# Fitting a helical minibinder to sigma-70 region 2

We begin with a 65-residue minibinder that lays its second and third helices against its target, sigma-70 region 2 from Pedobacter.

Target sequence: MKINYSSCPDIELVNLLSEDDEHAYLEIFSRYNKLLYSHAYNKLREREDAKDIVSEVFYALWAKRQQTLPRENLVGYLFMAVRYKIADFLSRKQVKQNYIASLQTYIDQSGAYTDHLVREKQLKEIIEEEVSALPARMQEIFRMSRFEQMSHKEIAEKLELSEQTIKDQVKKALRILRIKLGLIAYLTLFFKIF

Starting design: MDPEIKKEVLEIVKNIDDIQKVQEKLYKLAEKISKSEKSLEEKAEETFFITEKFDEKLDKWLSGN

Predicted structure:
Amino acid sequence: MKINYSSCPDIELVNLLSEDDEHAYLEIFSRYNKLLYSHAYNKLREREDAKDIVSEVFYALWAKRQQTLPRENLVGYLFMAVRYKIADFLSRKQVKQNYIASLQTYIDQSGAYTDHLVREKQLKEIIEEEVSALPARMQEIFRMSRFEQMSHKEIAEKLELSEQTIKDQVKKALRILRIKLGLIAYLTLFFKIF
Amino acid sequence: MDPEIKKEVLEIVKNIDDIQKVQEKLYKLAEKISKSEKSLEEKAEETFFITEKFDEKLDKWLSGN
Repeated sequence: MKINYSSCPDIELVNLLSEDDEHAYLEIFSRYNKLLYSHAYNKLREREDAKDIVSEVFYALWAKRQQTLPRENLVGYLFMAVRYKIADFLSRKQVKQNYIASLQTYIDQSGAYTDHLVREKQLKEIIEEEVSALPARMQEIFRMSRFEQMSHKEIAEKLELSEQTIKDQVKKALRILRIKLGLIAYLTLFFKIF
Repeated sequence: MDPEIKKEVLEIVKNIDDIQKVQEKLYKLAEKISKSEKSLEEKAEETFFITEKFDEKLDKWLSGN
């Protein structure tokens, strides 16, 4: 009996994909390619870049098909993968590659872990954890700027550093936090919709 | 996009400064969308909008603006 792939639920397509079924892969692509492209294009406003992001996501899906993939929220996983690739693309010149690679590992282990994270923690706790994980001097400067509402000039005077050094440290802190907290915002809002 | 959803999202991000409360209200709205009879495309469009507005709000909150 031939499989009617277009009628298969996502969970069955993921199971078939793990068994090297190319037709299951093509059906997943057919279902989600347009929606993923729309998301990437909405963020990037560049057609070729959006196409490249979606292609990378589907290439990775096939390459990792025999690894643990989410069975119950394929669409959420694909949108998270696109969002990670967009963040990596937009911040490539501004963030060390090792940090981005660790975020990709996090996404690859998604599903049960990410759902569990959302259920257990408040956003403010997550923000505090990420701020606390910043390098010590960067964390100190960021807290003075954001939580004590000090100007860069005031911080520079207090710490006996140049204003440019303070500006650079705040900028770096914001880049790190945007990438990590942007993923968390996706997990708390978008992942639950599907 | 449902114009009532758009209006509600914009009101939440404009009128509430507490980022935790913004997240809580947007999450509740996302639950409403999830339970609706809307197509996958409409749900995706609305989630794009919610996520974009929350990202903008979070970025302003992190920078102190």

The binder's helix 2 runs from target Leu123 to Ile193. Helix 3 touches target Leu35 and Phe194 at one end and Leu177 and Leu181 at the other, and forms salt bridges with target Lys43, Arg83 and Arg178. This design is our first running best. Every structure and outcome here is computed, and none is confirmed by experiment.

## 1. F54L + G64D

Our first pair, F54L + G64D, scores far below the start. Binder Phe54 rests against target Leu123 and Ala185, while Gly64, in a loop, only grazes target Arg146. Leucine may underfill the ring's space, but the mutant cannot be placed reliably, so that is a guess.

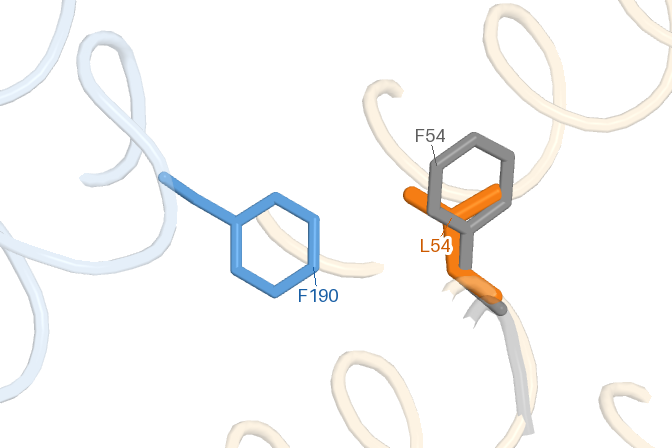
F54L near target Phe190, with the old binder laid onto the new pose, the old side chain gray, the new one orange and the target's residue blue. In every panel, a dashed line is a polar contact in that particular model; a bond that most other predictions lack is treated as absent in the text.

## 2. Q20K + A30G

Q20K + A30G ranks far worse than the start. On helix 2, Gln20 hydrogen-bonds to target Gln122, and Ala30 meets target Ile193. Lysine would bring positive charge beside target Lys124, and glycine tends to loosen helices. Either could matter; no dependable pose emerges to tell us.

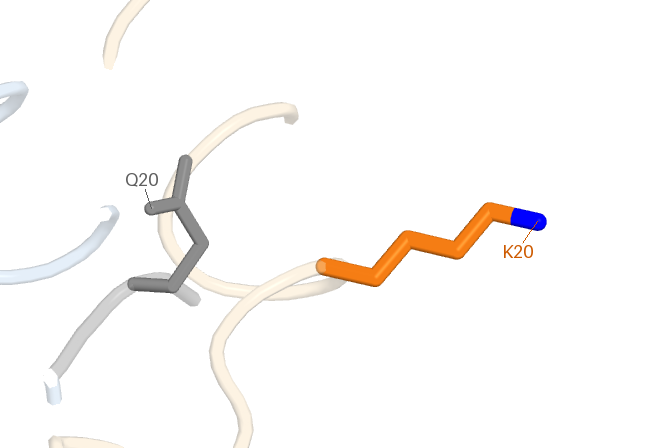
Q20K, with the old binder overlaid on the new pose and no target residue close enough to draw.

## 3. A30Y + A44V

A30Y + A44V is computed to be strongly unfavorable against the start, leaving the binder's placement uncertain. Binder Ala30 sits against target Ile193, and Ala44 skims target Leu35 and Phe194. Perhaps there is too little room for larger side chains.

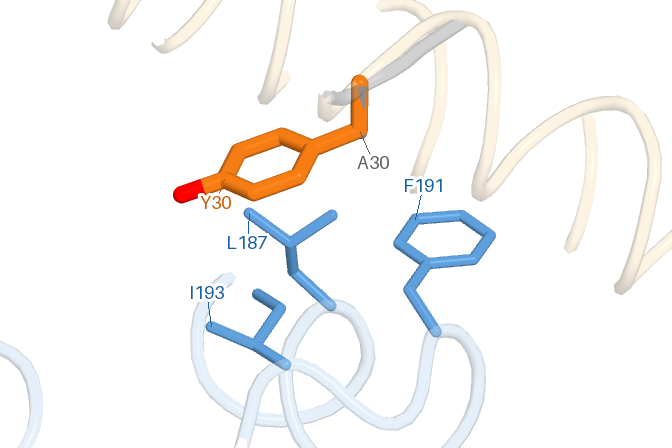
A30Y with target Leu187, Phe191 and Ile193, the old binder overlaid on the new pose.

## 4. I19A + I33Y

With I19A + I33Y, the design falls far below the start. On helix 2, Ile19 covers target Leu123, and Ile33 just reaches target Ile193. Alanine removes hydrophobic surface and tyrosine adds bulk, but without a trustworthy pose the cause stays open.

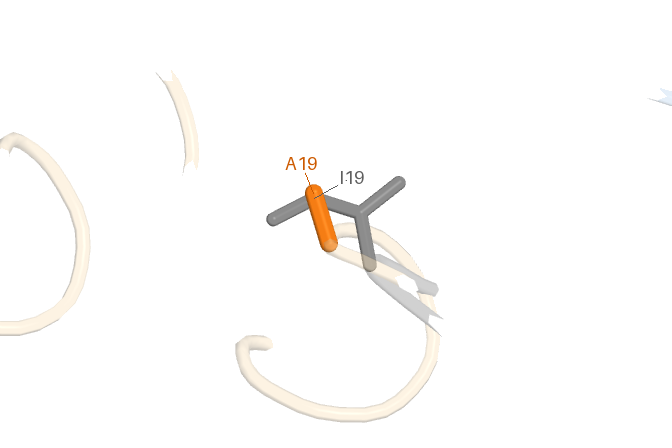
I19A in an overlay on the new pose, with no target residue within drawing range.

## 5. I33L + L40W + L62F

I33L + L40W + L62F ranks far worse than the start. Binder Ile33 lies near target Ile193, Leu40 against target Leu35 and Phe194, and Leu62 against target Leu177 and Leu181. All stay hydrophobic, so shape may be the trouble, though the new arrangement is unresolved.

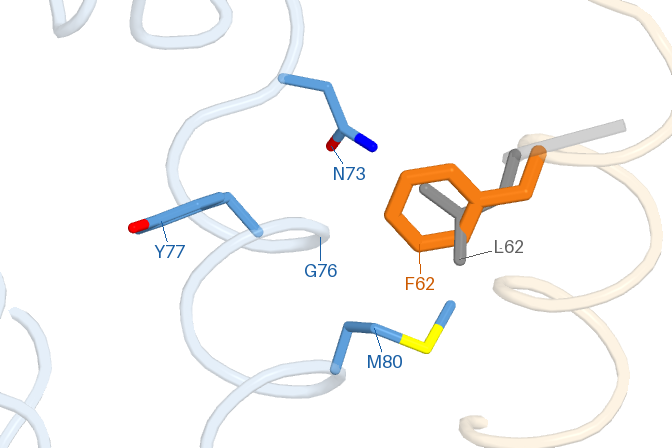
L62F in an overlay on the new pose, with target Asn73, Gly76, Tyr77 and Met80.

## 6. Q23F + F48D

Q23F + F48D scores above the start, and both mutations enter the running best. On helix 2, Gln23 touches target Leu123; Phe23 also reaches target Val118, Ala185, Thr188 and Leu189, a largely nonpolar patch suited to a ring.

On helix 3, Phe48 leans on target His39 and Phe79, whereas Asp48 forms salt bridges with target Lys43 and Arg83. Binder Asp55 loses its bridge to that arginine, and binder Glu31 gains one to target Lys192. Both mutations make chemical sense, but we cannot divide the credit.

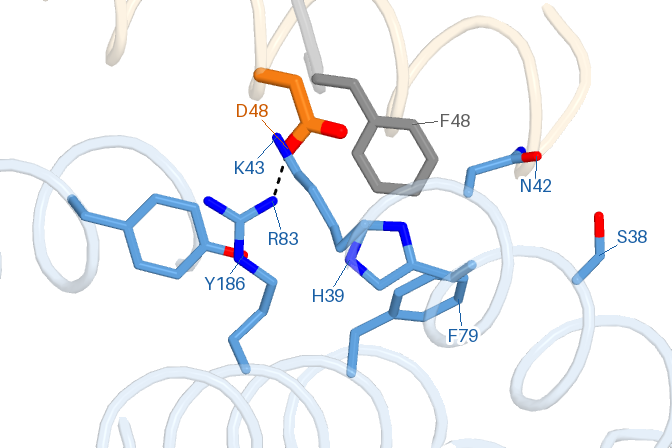
F48D among target residues including His39, Lys43, Phe79 and Arg83.

## 7. E41Q + I50F

Against the new running best, E41Q + I50F is computed to be strongly unfavorable. On helix 3, Glu41 contacts target Leu35, and Ile50 brushes target Leu189. A charge disappears and a ring arrives, but the predicted complex is too uncertain to explain the drop.

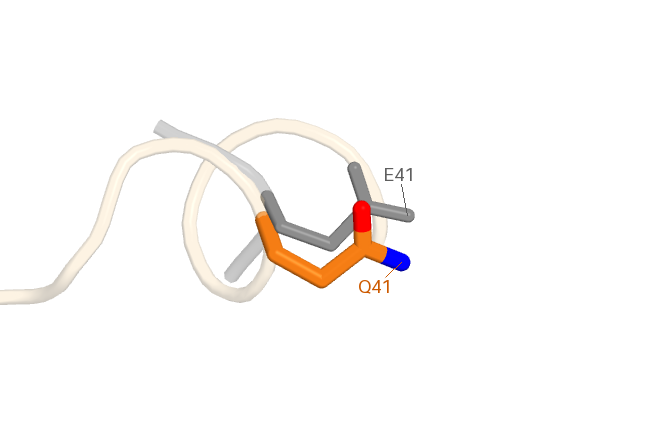
E41Q in an overlay on the new pose, with no target residue near enough to show.

## 8. L40F + E41D + I50L

L40F + E41D + I50L ranks better and becomes the running best. Binder position 40 keeps target Phe194 while exchanging Leu35 and Val75 for Lys34 and Tyr37. Binder Asp41 trades glutamate's contact with target Leu35 for a salt bridge to target Arg47, and Leu50 has no lasting target contact.

Notice that binder Asp48 loses its salt bridges, and Ala44 leaves target Phe79. The new packing and charge pairing may outweigh those losses.

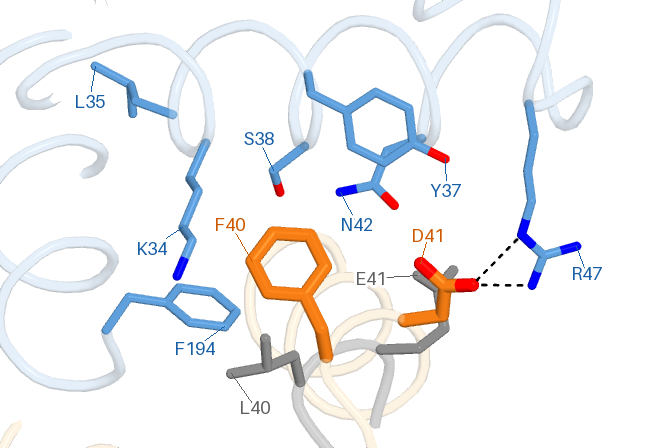
L40F + E41D with target residues including Lys34, Leu35, Tyr37, Arg47 and Phe194.

## 9. F40L + T47F

F40L + T47F scores far above the running best and replaces it. Midway along helix 3, Thr47 touches target Phe190 and Ile193. Phe47 keeps those and adds target Arg83, Tyr186, Leu189 and Phe194. Binder position 40, leucine again, leaves target Lys34 and Tyr37 for Met80 while retaining Phe194.

Helix 2 changes partners too. Phe23 swaps target Val118 for Leu103, Glu24 gains target Ile107, and Tyr27 gains target Gln104. A ring filling an aromatic-rich patch is an attractive explanation, although T47F is not tested alone.

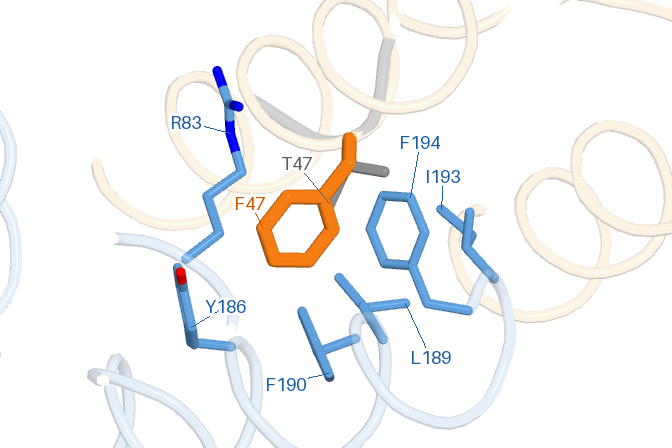
T47F in an overlay on the new pose, with target Arg83, Tyr186, Leu189, Phe190, Ile193 and Phe194.

## 10. Q20E + I33V + D48L

Q20E + I33V + D48L ranks worse than the running best. Binder Gln20 hydrogen-bonds to the backbone of target Lys124; Glu20 hardly engages that stretch. Binder Leu48 gives up the bridge to target Arg83 and meets target Gln94, while Val33 preserves contact with target Ile193. Helix 2 also sheds contacts with target Leu103, Gln104 and Ile107. These losses plausibly add up.

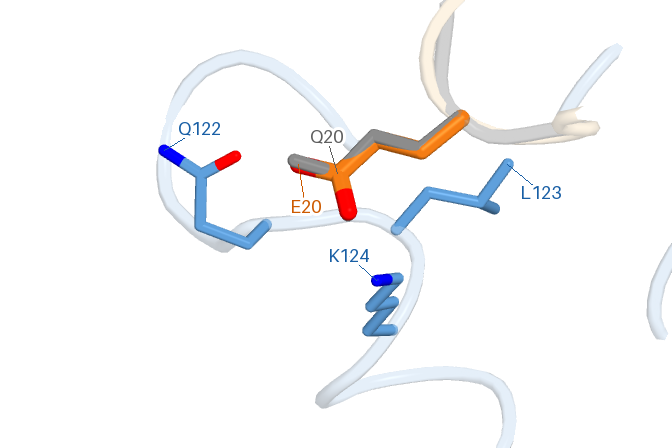
Q20E in an overlay on the new pose, beside target Gln122, Leu123 and Lys124.

## 11. F23R + K28R + A44S

F23R + K28R + A44S lands far below the running best, with no credible placement. Binder Phe23 nestles among nonpolar target residues such as Leu103, Leu123 and Leu189, where a charge would probably be costly. However, binder Lys28 grazes target Ile107 and Ala44 touches target Arg83, so those mutations may contribute.

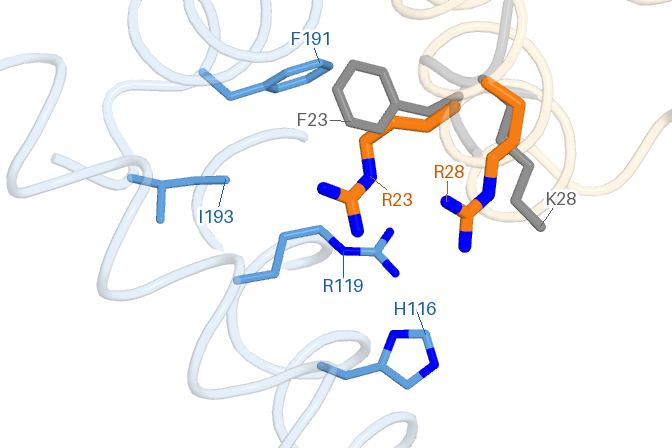
F23R + K28R in an overlay on the new pose, with target His116, Arg119, Phe191 and Ile193.

## 12. D41L + D48L + L58F

Relative to the running best, D41L + D48L + L58F is computed to be strongly unfavorable. Binder Leu41 replaces a hydrogen bond to target Asn73 with packing against target Tyr32, and Leu48 abandons target Arg83 for Leu35 and His39. Binder Phe58 keeps target Leu181 but trades Arg178 for Ile127. Extra hydrophobic surface apparently fails to repay the lost polar interactions.

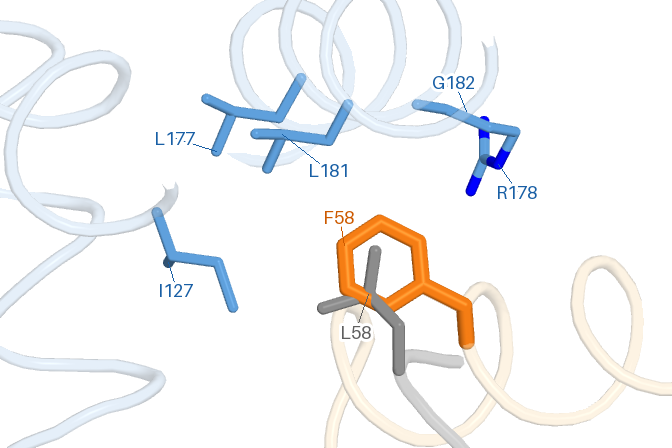
L58F with target Ile127, Leu177, Arg178, Leu181 and Gly182.

## 13. Q20N + D48R

Q20N + D48R ranks far worse than the running best. Binder Asn20 reproduces glutamine's contacts with target Leu123 and Lys124, hydrogen bond included. Binder Arg48 loses the bridge to target Arg83 and merely skims target Leu90 and Ser91. Charge reversal beside an arginine is the likelier culprit, though it is not isolated.

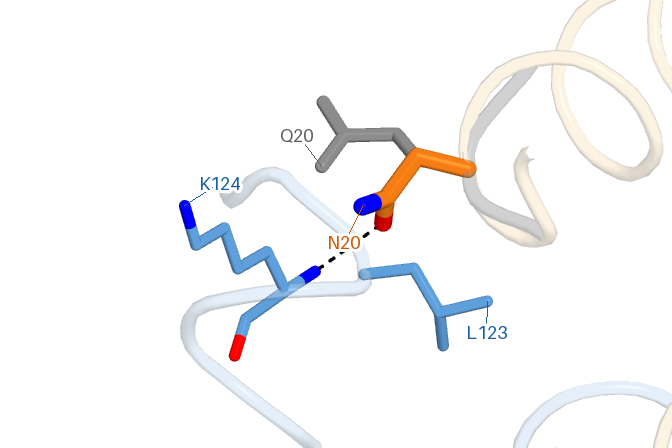
Q20N in an overlay on the new pose, beside target Leu123 and Lys124.

## 14. F23W + D55L + L62Y

F23W + D55L + L62Y scores far below the running best. Binder Leu55 settles against target Gly182, which aspartate scarcely reaches, and Tyr62 adds target Phe142, Leu174 and Leu181. Yet binder Trp23 loses target Leu103 and Ile107, and its neighbors Glu24 and Tyr27 also lose contacts with that helix. The larger ring may fit poorly, and added contacts elsewhere guarantee nothing.

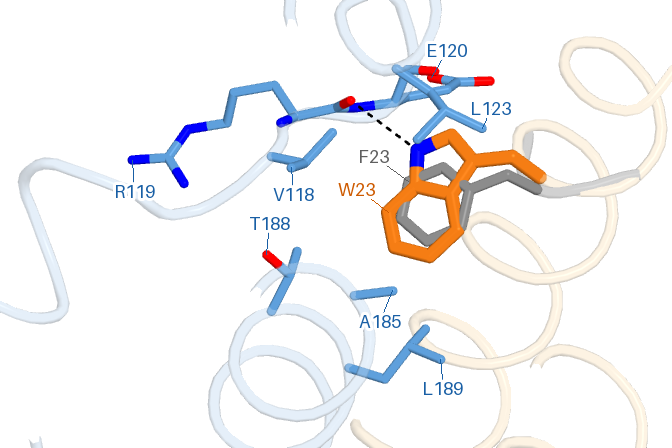
F23W in an overlay on the new pose, with target residues including Leu123, Ala185, Thr188 and Leu189.

## 15. L40V + D48Y

L40V + D48Y is computed to be unfavorable against the running best. Shortened to valine, binder position 40 loses target Met80 and almost lets go of Phe194. Binder Tyr48 lies against target His39 and Asn42 instead of pairing with Arg83. Lost reach and lost charge could each matter.

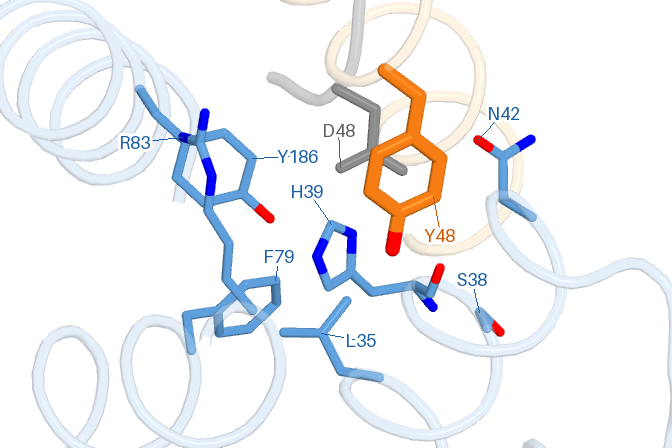
D48Y among target residues including His39, Asn42 and Arg83.

## 16. F47I + D48F

With F47I + D48F, the design ranks far worse than the running best, and its pose shifts. Binder Ile47 retains only target Phe190 and Ile193. Binder Phe48 exchanges the bridge to target Arg83 for contacts with target His39, Phe79, Tyr186 and Phe190. Moving the ring one position along seems a poor substitute for a ring followed by an acid.

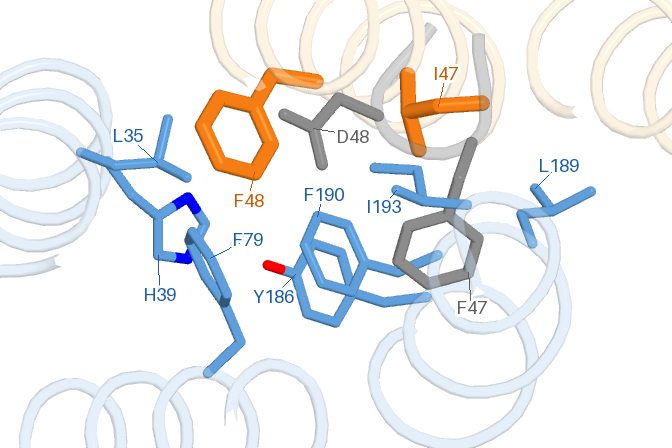
F47I + D48F with target residues including His39, Phe79, Tyr186, Phe190 and Ile193.

## 17. Q20S + L50D + F54A

Q20S + L50D + F54A scores far below the running best. Binder Ser20 may be too short to reach the backbone of target Lys124, Asp50 puts charge where leucine brushes target Ile193, and Ala54 removes the ring resting on target Ala185. With the new pose in doubt, these explanations remain tentative.

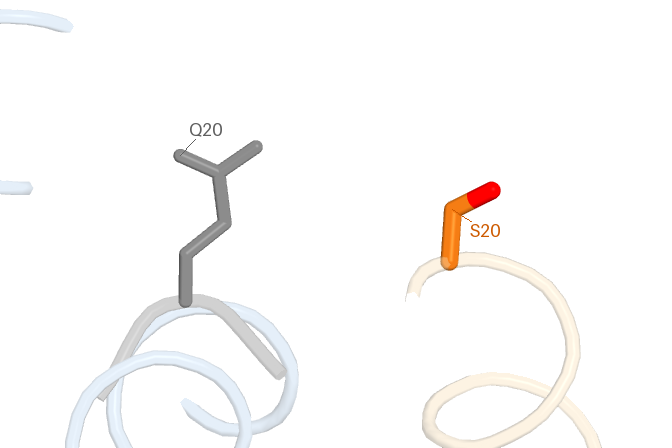
Q20S in an overlay on the new pose, with no target residue close enough to appear.

## What the target asks of a binder

The overall best is design 9, which carries Q23F + E41D + T47F + F48D + I50L. It ranks far better than the start, and its interface is predicted with confidence.

Final sequence: MDPEIKKEVLEIVKNIDDIQKVFEKLYKLAEKISKSEKSLDEKAEEFDFLTEKFDEKLDKWLSGN

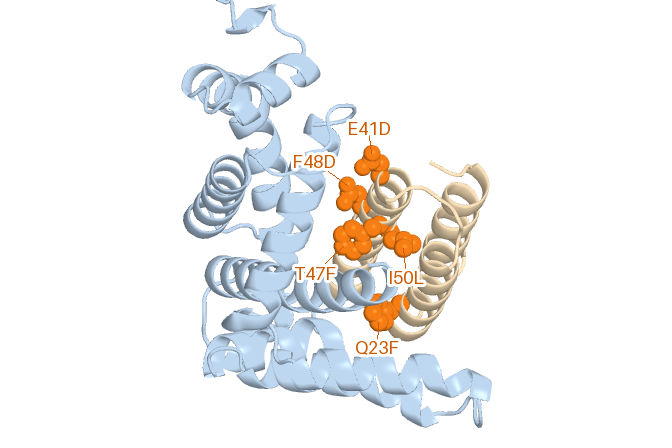
The whole final complex, with the target pale blue, the binder pale orange and the side chains that differ from the start as orange spheres.

So what do we take away? Mutations always arrive in groups here, so individual preferences are inferences. The predictions favor phenylalanine at binder position 23, among target Leu103, Ile107, Leu123 and Leu189, and at position 47, among target Tyr186, Phe190 and Phe194. They also favor aspartate at binder position 48, facing target Arg83. Every design replacing it ranks worse, although design 8 improves without its salt bridges.

Around that center, the favored binder keeps Gln20 for the backbone of target Lys124, Asp41 for target Asn73 and Asp59 for target Arg178. Its Leu40, Phe54, Leu58, Trp61 and Leu62 supply hydrophobic packing, while Ala30 and Ala44 stay small. Binder Glu24 and Tyr27 reach target Ile107 and Gln104, contacts lost in every later design that can be placed.

The predictions argue against combinations that put charge at binder positions 23 or 50, remove the acid at 48, shrink the rings at 47 or 54, or enlarge Phe23, Leu58 or Leu62. They favor rings sized to the target's nonpolar patches, with acids placed opposite its arginines.